# Reading an antibody interface on a nucleotidyltransferase domain

The target is a nucleotidyltransferase domain-containing protein from an unclassified Sulfuricurvum, possibly a single domain of it. The site spans helices, strands and loops, and combines hydrophobic surfaces with acidic side chains.

Target sequence: MSVIPLSQEIQQQIVDSLKVLQPYKIILFGSYAYGIPRTDSDIDLVFIANEEGYKSFSERIEIKMKIMRKLDQLEQAVDVLAYTKQEWEDLQLKNSSFIREINHKGVMLENVA

Starting antibody Fv: VH: QVQLVQSGAEVKKPGSSVKVSCKASGGTLSDYIISWVRQAPGQGLEWMGWILANDGSKNYAQKFQGRVIITADESSNTAYMELNSLKSEDTAVYYCAKLRYAFLPDHGLDSPLGLDIWGQGTMVTVSS VL: DIVLTQTPLSLPVSLGDQASISCRSSQSLRDSFGINYLHWYLQKPGQSPKLLIYKGSERASGVPDRFSGSGSGTDFTLKISRVEAEDLGVYFCSQDRRFTIITFGAGTKLELK

Modelled complex:
């Protein structure tokens, strides 16, 4: 069975739902971006907050919970990686194969200039 | 290092409520996610819910939604679980447990690694 | 909710035997990064549960190397290469694939013949 990419309607719903959390960037990765999603596949997101600095574990759990609650109406489960700008920049410098894959194949859902 | 010490055993009548405390020592409760798990005599483990003490974020298992209230008091470094409208089926040992987390390099974030520190348990008996 | 099915429910052994306990999940516990959100606990008689294995295969601190976890996705196995008296008790698998909800298997009682 051919698997249709994540619909534009669902993509817009994600962006609209997360707008209040002041994203700098939202990037779709994983099977819905460049794989073959199944009915039990997660929507994989990178959420980069429009803020500087570094988060503690508690602060990161807080933003992750907020993101997941905003997206709880979706049928698909969501996995989210939530970073600040500085945390994301640090990951770019490490340039792991995981980060390279997201940079190369990810779908930019939100990109605030 | 981190320890979780729970309040003592309680005997309750059906229809009443119980509030179990879980005091953290060797660490700061606001840095933790605390889960509550119960175990009826001779039975398995049943997750009830969790709280992030820092901001009061919480989530409850659907079975307990409406009967359980999980709270945290940063000033006393103590988490609480209150279970209302008790029935004989609520007879169990109630545990609090701390979420372990560690940095996962592939994610670039800290991630949960299961419940690594458990309180000693609090026996709650519901009988007439 | 994700259901975990453990087999067997009772596992009689002699000291020195190899023991193998299965945990099967109703949904995949593997995320898009390949991380499995399945953990194993041992509850000795009269004690609180103790974390034994996390992420399917990683031993918690202080856990002897005779314990090993394996598997991925929906099928996981805990093995004890040579059972010792201190290993007796009830073994539980648990999952936290959707971070916010935890479920447990029914338990496997490891006991002497």
């Amino acid at each position: 069975m051919s698997v249709i990419p994540l619909s534009q309607e669902i993509q817009q719903q994600i962006v609209d739902s997360l707008k209040v959390l002041q994203p700098y960037k939202i990037i779709l990765f994983g099977s819905y971006a460049y794989g073959i999603p199944r009915t039990d596949s997660d929507i994989d997101l990178v959420f980069i907050a429009n803020e500087e600095g570094y988060k503690s574990f508690s602060e990161r759990i807080e933003i992750k919970m907020k993101i997941m609650r905003k997206l709880d109406q979706l049928e698909q489960a969501v996995d989210v990686l939530a970073y600040t700008k500085q945390e994301w920049e640090d990951l770019q410098l490490k340039n792991s194969s995981f980060i390279r894959e997201i940079n190369h194949k990810g779908v930019m859902l939100e990109n605030v200039a | 290092q981190v320890q979780l010490v729970q309040s003592g055993a309680e005997v309750k009548k059906p229809g009443s409520s119980v509030k179990v405390s879980c005091k953290a020592s060797g660490g700061t409760l606001s840095d933790y996610i605390i889960s509550w798990v119960r175990q009826a005599p001779g039975q398995g483990l049943e997750w009830m819910g969790w709280i992030l003490a820092n901001d009061g974020s919480k989530n409850y298992a659907q079975k307990f939604q409406g009967r359980v209230i999980i709270t945290a008091d940063e000033s006393s470094n103590t988490a609480y679980m209150e279970l209302n409208s008790l029935k004989s089926e609520d007879t169990a040992v109630y545990y609090c447990a701390k979420l372990r987390y560690a940095f996962l390099p592939d994610h670039g974030l800290d991630s949960p690694l299961g419940l690594d520190i458990w309180g000693q348990g609090t026996m709650v008996t519901v009988s007439s | 909710d994700i259901v975990l099915t453990q087999t067997p429910l009772s596992l009689p052994v002699s000291l020195g035997d190899q023991a193998s306990i299965s945990c099967r999940s109703s949904q995949s516990l593997r995320d898009s990064f390949g991380i499995n959100y399945l953990h194993w606990y041992l509850q000795k008689p009269g004690q609180s549960p103790k974390l034994l294995i996390y992420k399917g295969s990683e031993r918690a601190s202080g856990v002897p190397d005779r314990f090993s976890g394996s598997g991925s996705g929906t099928d996981f196995t805990l093995k004890i290469s040579r059972v010792e008296a201190e290993d007796l008790g009830v073994y539980f698998c648990s999952q936290d694939r959707r971070f916010t909800i935890i479920t447990f298997g029914a338990g496997t009682k490891l006991e002497l013949k």

Binder residues carry H: for the heavy chain or L: for the light chain, target residues have no prefix, and numbering is sequential along each chain. Every structure and outcome here is a computed prediction, untested by experiment. Each step starts from the running best.

## The rim and the heavy-chain loops

Step 1 replaces L:Ala60, a CDR-L2 residue with no consistent target contact. What is the net effect of L:Ala60 to Phe on predicted binding?

Result: Essentially none. The phenylalanine finds no partner either, probably because it lies too far from the target, and the starting design stays.

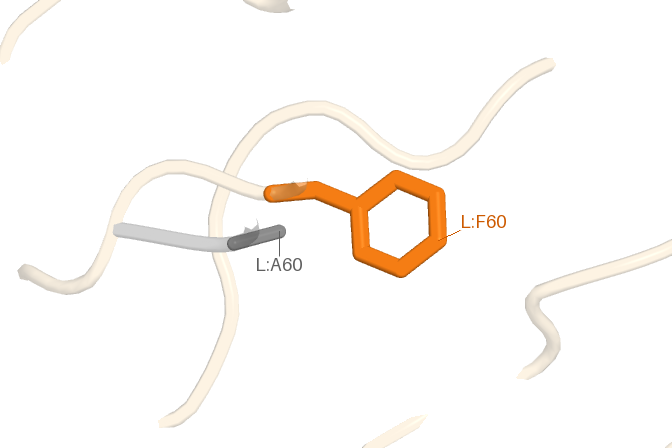
L:Ala60 to Phe, with the old side chain gray and the new one orange; target residues, blue in close-ups, are too distant to appear here. In every panel, a dashed line is a polar contact in that particular model; the text counts only contacts that most of the models share.

Step 2 combines H:Leu52 to Thr in CDR-H2 with H:His107 to Phe in CDR-H3. The leucine rests against Ser58 and Ile61, and the histidine makes a backbone hydrogen bond to Tyr83. Is this variant expected to bind worse?

Result: No, about equally, and it is not kept. H:Thr52 loses Ile61, while H:Phe107 holds the backbone bond and adds Phe98. Nearby, H:Trp50 gains Ile61 and H:Asn59 gains Met65. The gains and the loss may cancel.

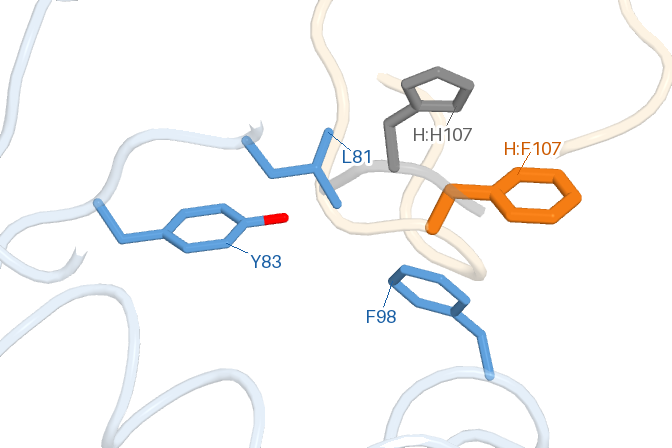
H:His107 to Phe, with Leu81, Tyr83 and Phe98.

Step 3 pairs H:Tyr101 to Leu in CDR-H3 with L:Arg97 to Phe in CDR-L3. The tyrosine lies against Phe57, and the arginine forms salt bridges with Asp42 and Asp79. Will the modelled binding be less tight?

Result: Yes, far less tight, and the variant cannot be placed reliably on the target. Removing a positive charge beside the aspartates is a plausible cause, but the replacements are not tested separately.

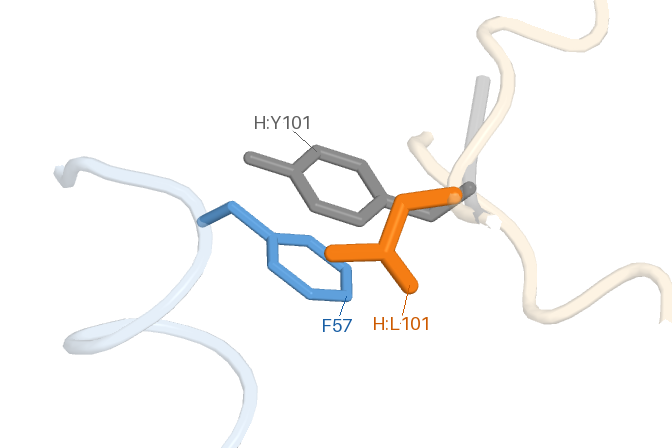
H:Tyr101 to Leu beside Phe57, laid onto the earlier design's pose.

Step 4 makes H:Asp31 to Lys in CDR-H1 and H:Leu52 to Tyr. The aspartate has no lasting target contact, while the leucine touches Ser58 and Ile61. What is the predicted net effect?

Result: A large loss in binding, with no dependable pose. The charge reversal, the bulkier ring or both could be responsible.

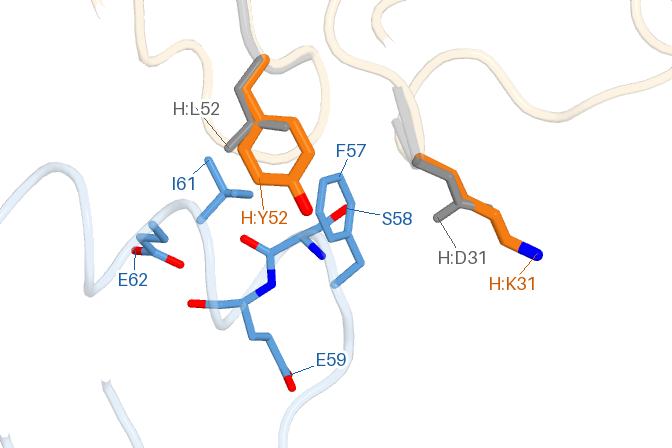
H:Leu52 to Tyr and H:Asp31 to Lys, overlaid on the earlier pose near Phe57, Ser58, Glu59, Ile61 and Glu62.

Step 5 changes that same aspartate alone, H:Asp31 to Leu. Should we expect worse binding?

Result: Yes, far worse in the prediction, again without a settled pose. Direct contacts do not explain this. Since both variants lacking the aspartate fare badly, it may support the loop's shape or the local charge balance.

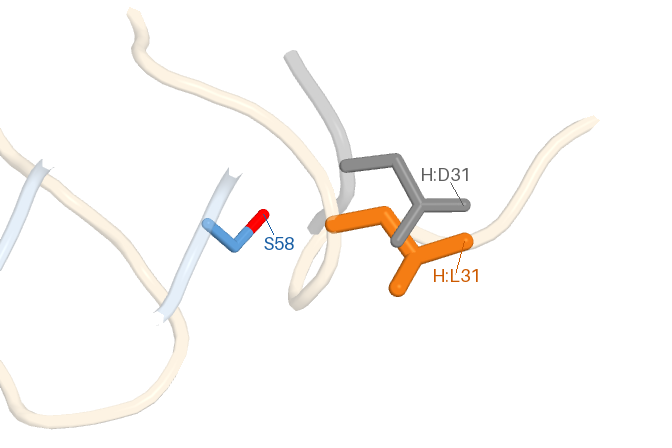
H:Asp31 to Leu, with Ser58.

## Around the target's strands

Step 6 turns to CDR-L1, where L:Ser32 hydrogen-bonds to Asp44. Will the target be bound less tightly after L:Ser32 to Thr?

Result: No, more tightly, according to the prediction, and this becomes the running best. H-bonding remains possible through the hydroxyl, and L:Thr32 now leans against Phe29. The added methyl group probably supplies hydrophobic contact with little extra bulk.

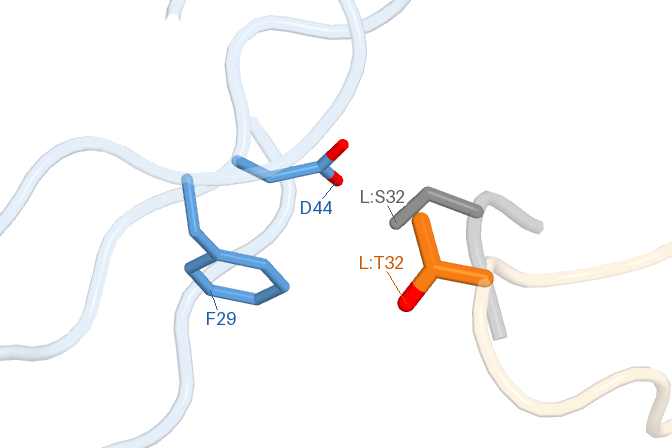
L:Ser32 to Thr, with Phe29 and Asp44.

Step 7 concerns H:Gly108 in CDR-H3, which only grazes Leu91. What is the net effect of H:Gly108 to Ile?

Result: A net loss in predicted binding. The isoleucine sits against Leu91 and L:Arg98 gains Ala77, but H:Ile33 loses Phe57, H:Leu52 loses Ser58 and L:Thr32 loses Phe29. Fitting a branched side chain here seems to shift the wider interface.

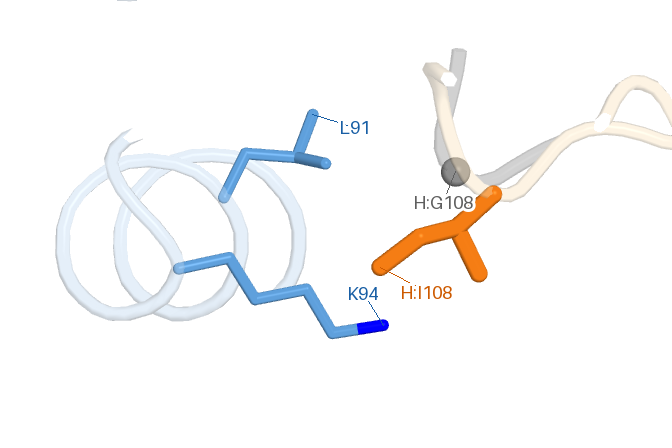
H:Gly108 to Ile, with Leu91 and Lys94.

Step 8 makes H:Asp106 to Asn and H:Asp110 to Ser, both in CDR-H3. The former aspartate brushes Ser96 and Phe98, and the latter lies against Phe57. Is this variant going to bind worse?

Result: Yes, it is predicted to bind far worse, and no trustworthy pose emerges. The carboxylates may help organize the loop, though we cannot say which matters.

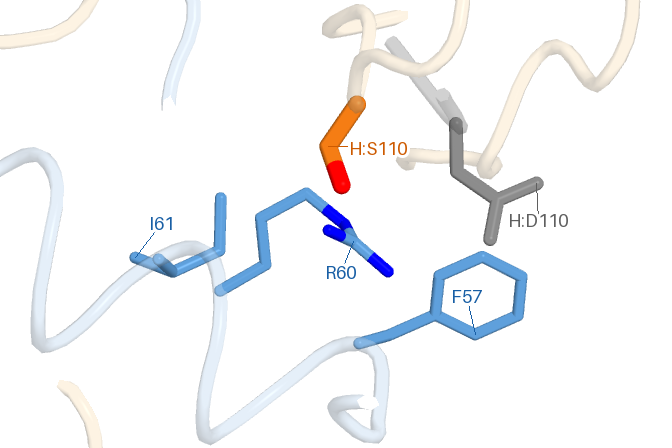
H:Asp110 to Ser, with Phe57, Arg60 and Ile61.

## The helical face and its neighbours

Step 9 takes up H:Trp50 in CDR-H2, which contacts Met65. Will the target be held less tightly after H:Trp50 to Tyr?

Result: Yes, less tightly, as modelled. Tyrosine still reaches Met65, but H:Leu52 trades Ser58 for Glu62 and Met65, and L:Thr32 loses Phe29. The smaller ring may let the antibody settle in a less favorable position.

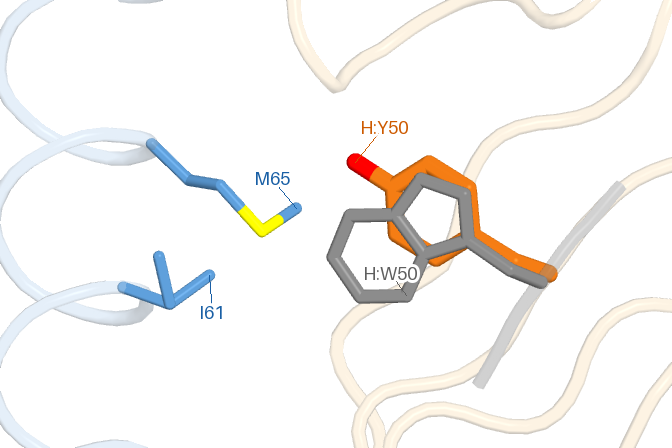
H:Trp50 to Tyr, with Ile61 and Met65.

Step 10 joins H:Leu109 to Phe in CDR-H3 with L:Arg98 to Asn in CDR-L3. The leucine nestles among Arg60, Leu81 and Tyr83, and the arginine forms a salt bridge with Asp42. What is the net effect?

Result: A large loss in computed binding. H:Phe109 keeps the same neighbours, while L:Asn98 gives up the salt bridge and merely skims Met68. H:Asn54 also loses Ser58. The missing charge is a likely contributor, but crowding by the ring cannot be excluded.

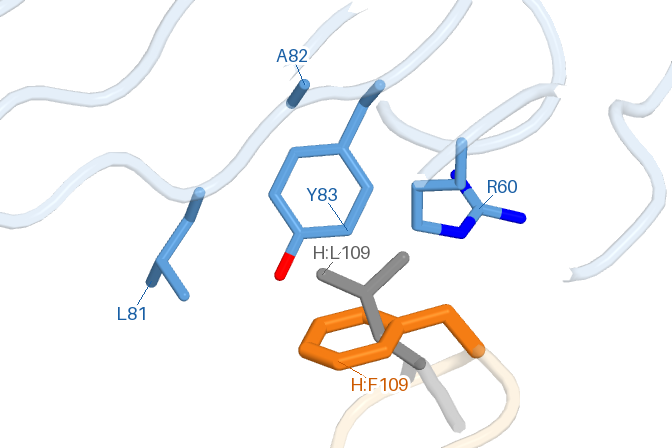
H:Leu109 to Phe, with Arg60, Leu81, Ala82 and Tyr83.

Step 11 makes H:Asp55 to Val in CDR-H2 and H:Tyr101 to Lys. The aspartate sits near the similarly charged Glu62, and the tyrosine touches Phe57. Is this variant expected to bind worse?

Result: No, it is predicted to bind better, and both replacements join the running best. H:Val55 contacts Glu62, and H:Lys101 keeps Phe57. Glu62 also gains packing from H:Leu52 and a hydrogen bond from H:Ser57, while H:Pro112 meets Ile61 and H:Asn54 loses its packing against Ser58. Relief of charge repulsion plausibly lets CDR-H2 approach, although neither replacement can be credited alone.

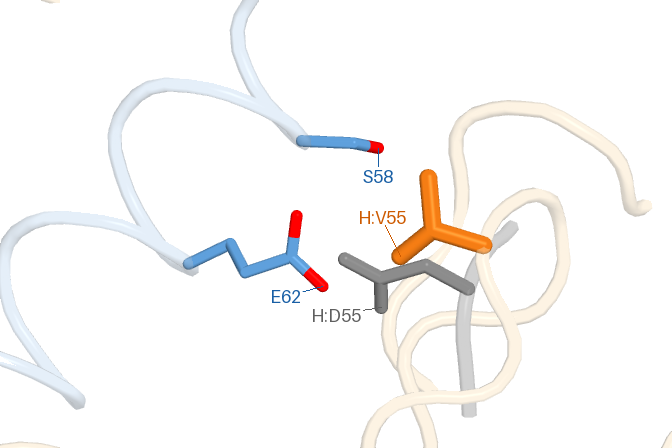
H:Asp55 to Val, with Ser58 and Glu62.

Step 12 couples H:Gly108 to Ile with H:Asp110 to Val. The glycine scarcely reaches Leu91, and the aspartate rests against Phe57. Will the target be bound less tightly?

Result: Yes, far less tightly in the prediction. H:Ile108 contacts Leu91 and Phe98 and takes over the backbone bond to Tyr83, while H:Val110 retains Phe57. However, H:His107 loses that bond and Leu81, and H:Leu109 loses Tyr83. The new contacts appear to come at the cost of the loop's arrangement.

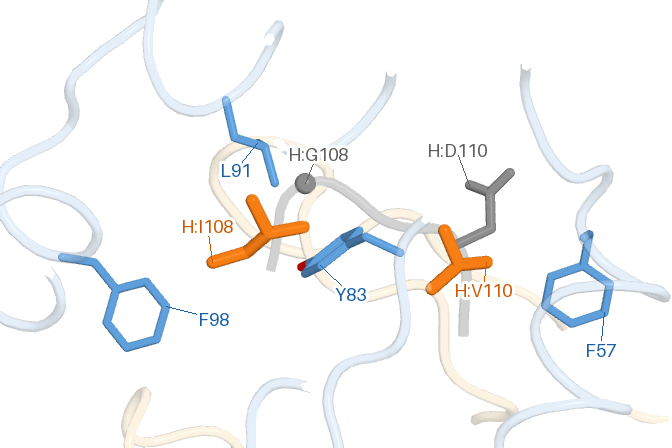
H:Gly108 to Ile and H:Asp110 to Val, with Phe57, Tyr83, Leu91 and Phe98.

## CDR-L3 and the acidic patch

Step 13 examines L:Arg97, which bridges Asp42 and Asp79. What is the net effect of L:Arg97 to Lys?

Result: A net loss in predicted binding. Lysine pairs with Asp42 only. L:Arg98 gains Ala77, and L:Phe99 loses Met68. Charge alone seems insufficient, perhaps because arginine's broad guanidinium group spans the aspartates more easily.

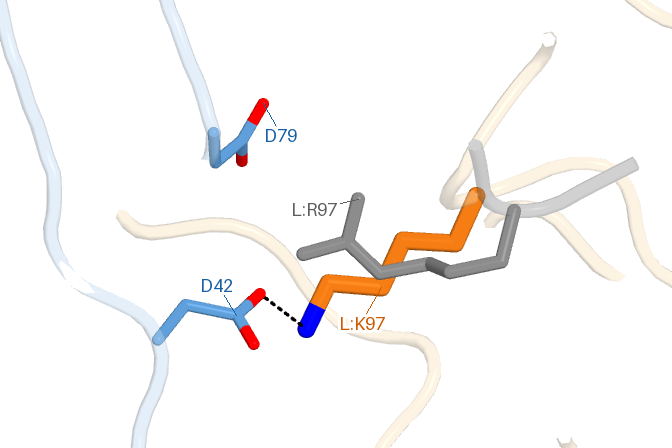
L:Arg97 to Lys, with Asp42 and Asp79.

Step 14 moves to L:Arg98, which pairs with Asp42 and lies along Met68. Is the L:Arg98 to Val variant going to bind worse?

Result: Yes, worse, as computed. Valine has no salt bridge and hardly reaches Met68. Together with the asparagine of step 10, this suggests that the position needs length and positive charge.

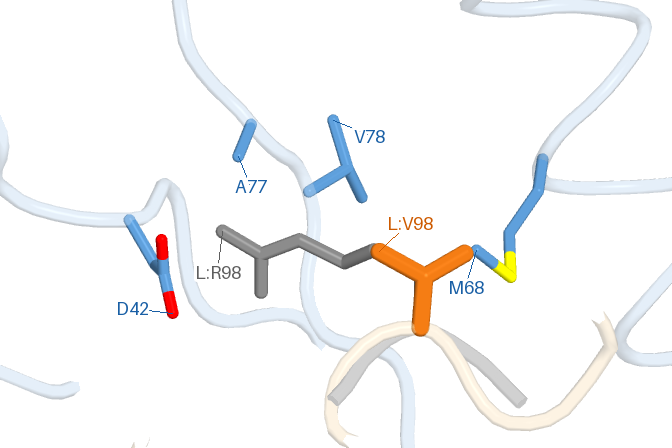
L:Arg98 to Val, with Asp42, Met68, Ala77 and Val78.

Step 15 replaces L:Phe99, which contacts Ile61, Lys64, Met65 and Met68. Will the target be bound less tightly after L:Phe99 to Ile?

Result: No, about equally tightly in the prediction, and the running best stays. Isoleucine retains only Ile61, so the contacts do not explain the tolerance.

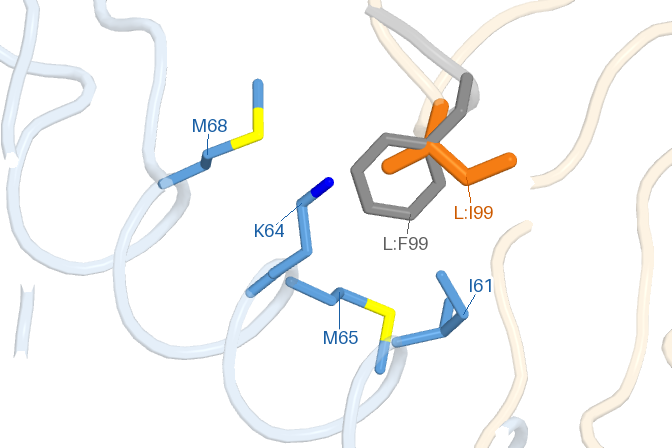
L:Phe99 to Ile, with Ile61, Lys64, Met65 and Met68.

## The interface as a whole

The overall best design comes from step 11 and carries L:Ser32 to Thr, H:Asp55 to Val and H:Tyr101 to Lys. It is predicted to bind far better than the start, with moderate confidence in the modelled interface.

Final sequence: VH: QVQLVQSGAEVKKPGSSVKVSCKASGGTLSDYIISWVRQAPGQGLEWMGWILANVGSKNYAQKFQGRVIITADESSNTAYMELNSLKSEDTAVYYCAKLRKAFLPDHGLDSPLGLDIWGQGTMVTVSS VL: DIVLTQTPLSLPVSLGDQASISCRSSQSLRDTFGINYLHWYLQKPGQSPKLLIYKGSERASGVPDRFSGSGSGTDFTLKISRVEAEDLGVYFCSQDRRFTIITFGAGTKLELK

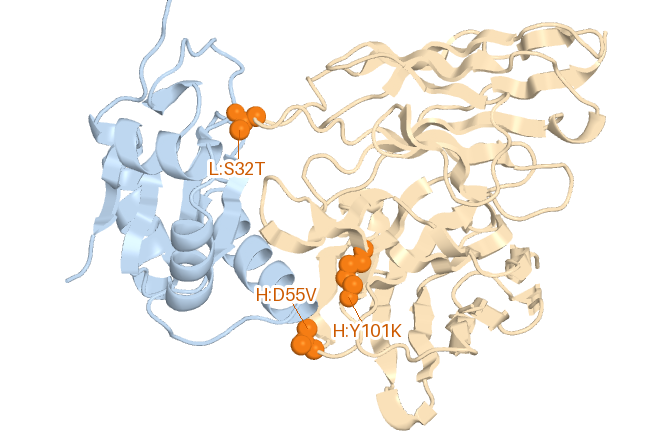
The whole final complex, with the target pale blue, the binder pale orange and side chains that differ from the start as orange spheres.

So what does this target want? At Asp42 and Asp79, the predictions favor long, positive side chains, specifically L:Arg97 and L:Arg98. Beside Phe29 and Asp44 they favor L:Thr32, which offers both packing and a hydrogen bond in the final model, with L:Phe33 covering the hydrophobic surface nearby.

Along the helix, they favor the large ring of H:Trp50 at Ile61 and Met65, and an uncharged H:Val55 facing Glu62, tested only together with H:Lys101. Near Tyr83, they favor preserving the backbone bond from H:His107, the small H:Gly108 and the packing of H:Leu109. L:Phe99 can give way to a smaller hydrophobic residue.

The predictions argue against shortening or neutralizing the CDR-L3 arginines, adding bulk at H:Gly108, and replacing H:Asp31, despite its lack of steady contact. Removing H:Asp106 or H:Asp110 also looks risky, though that evidence comes only from paired replacements.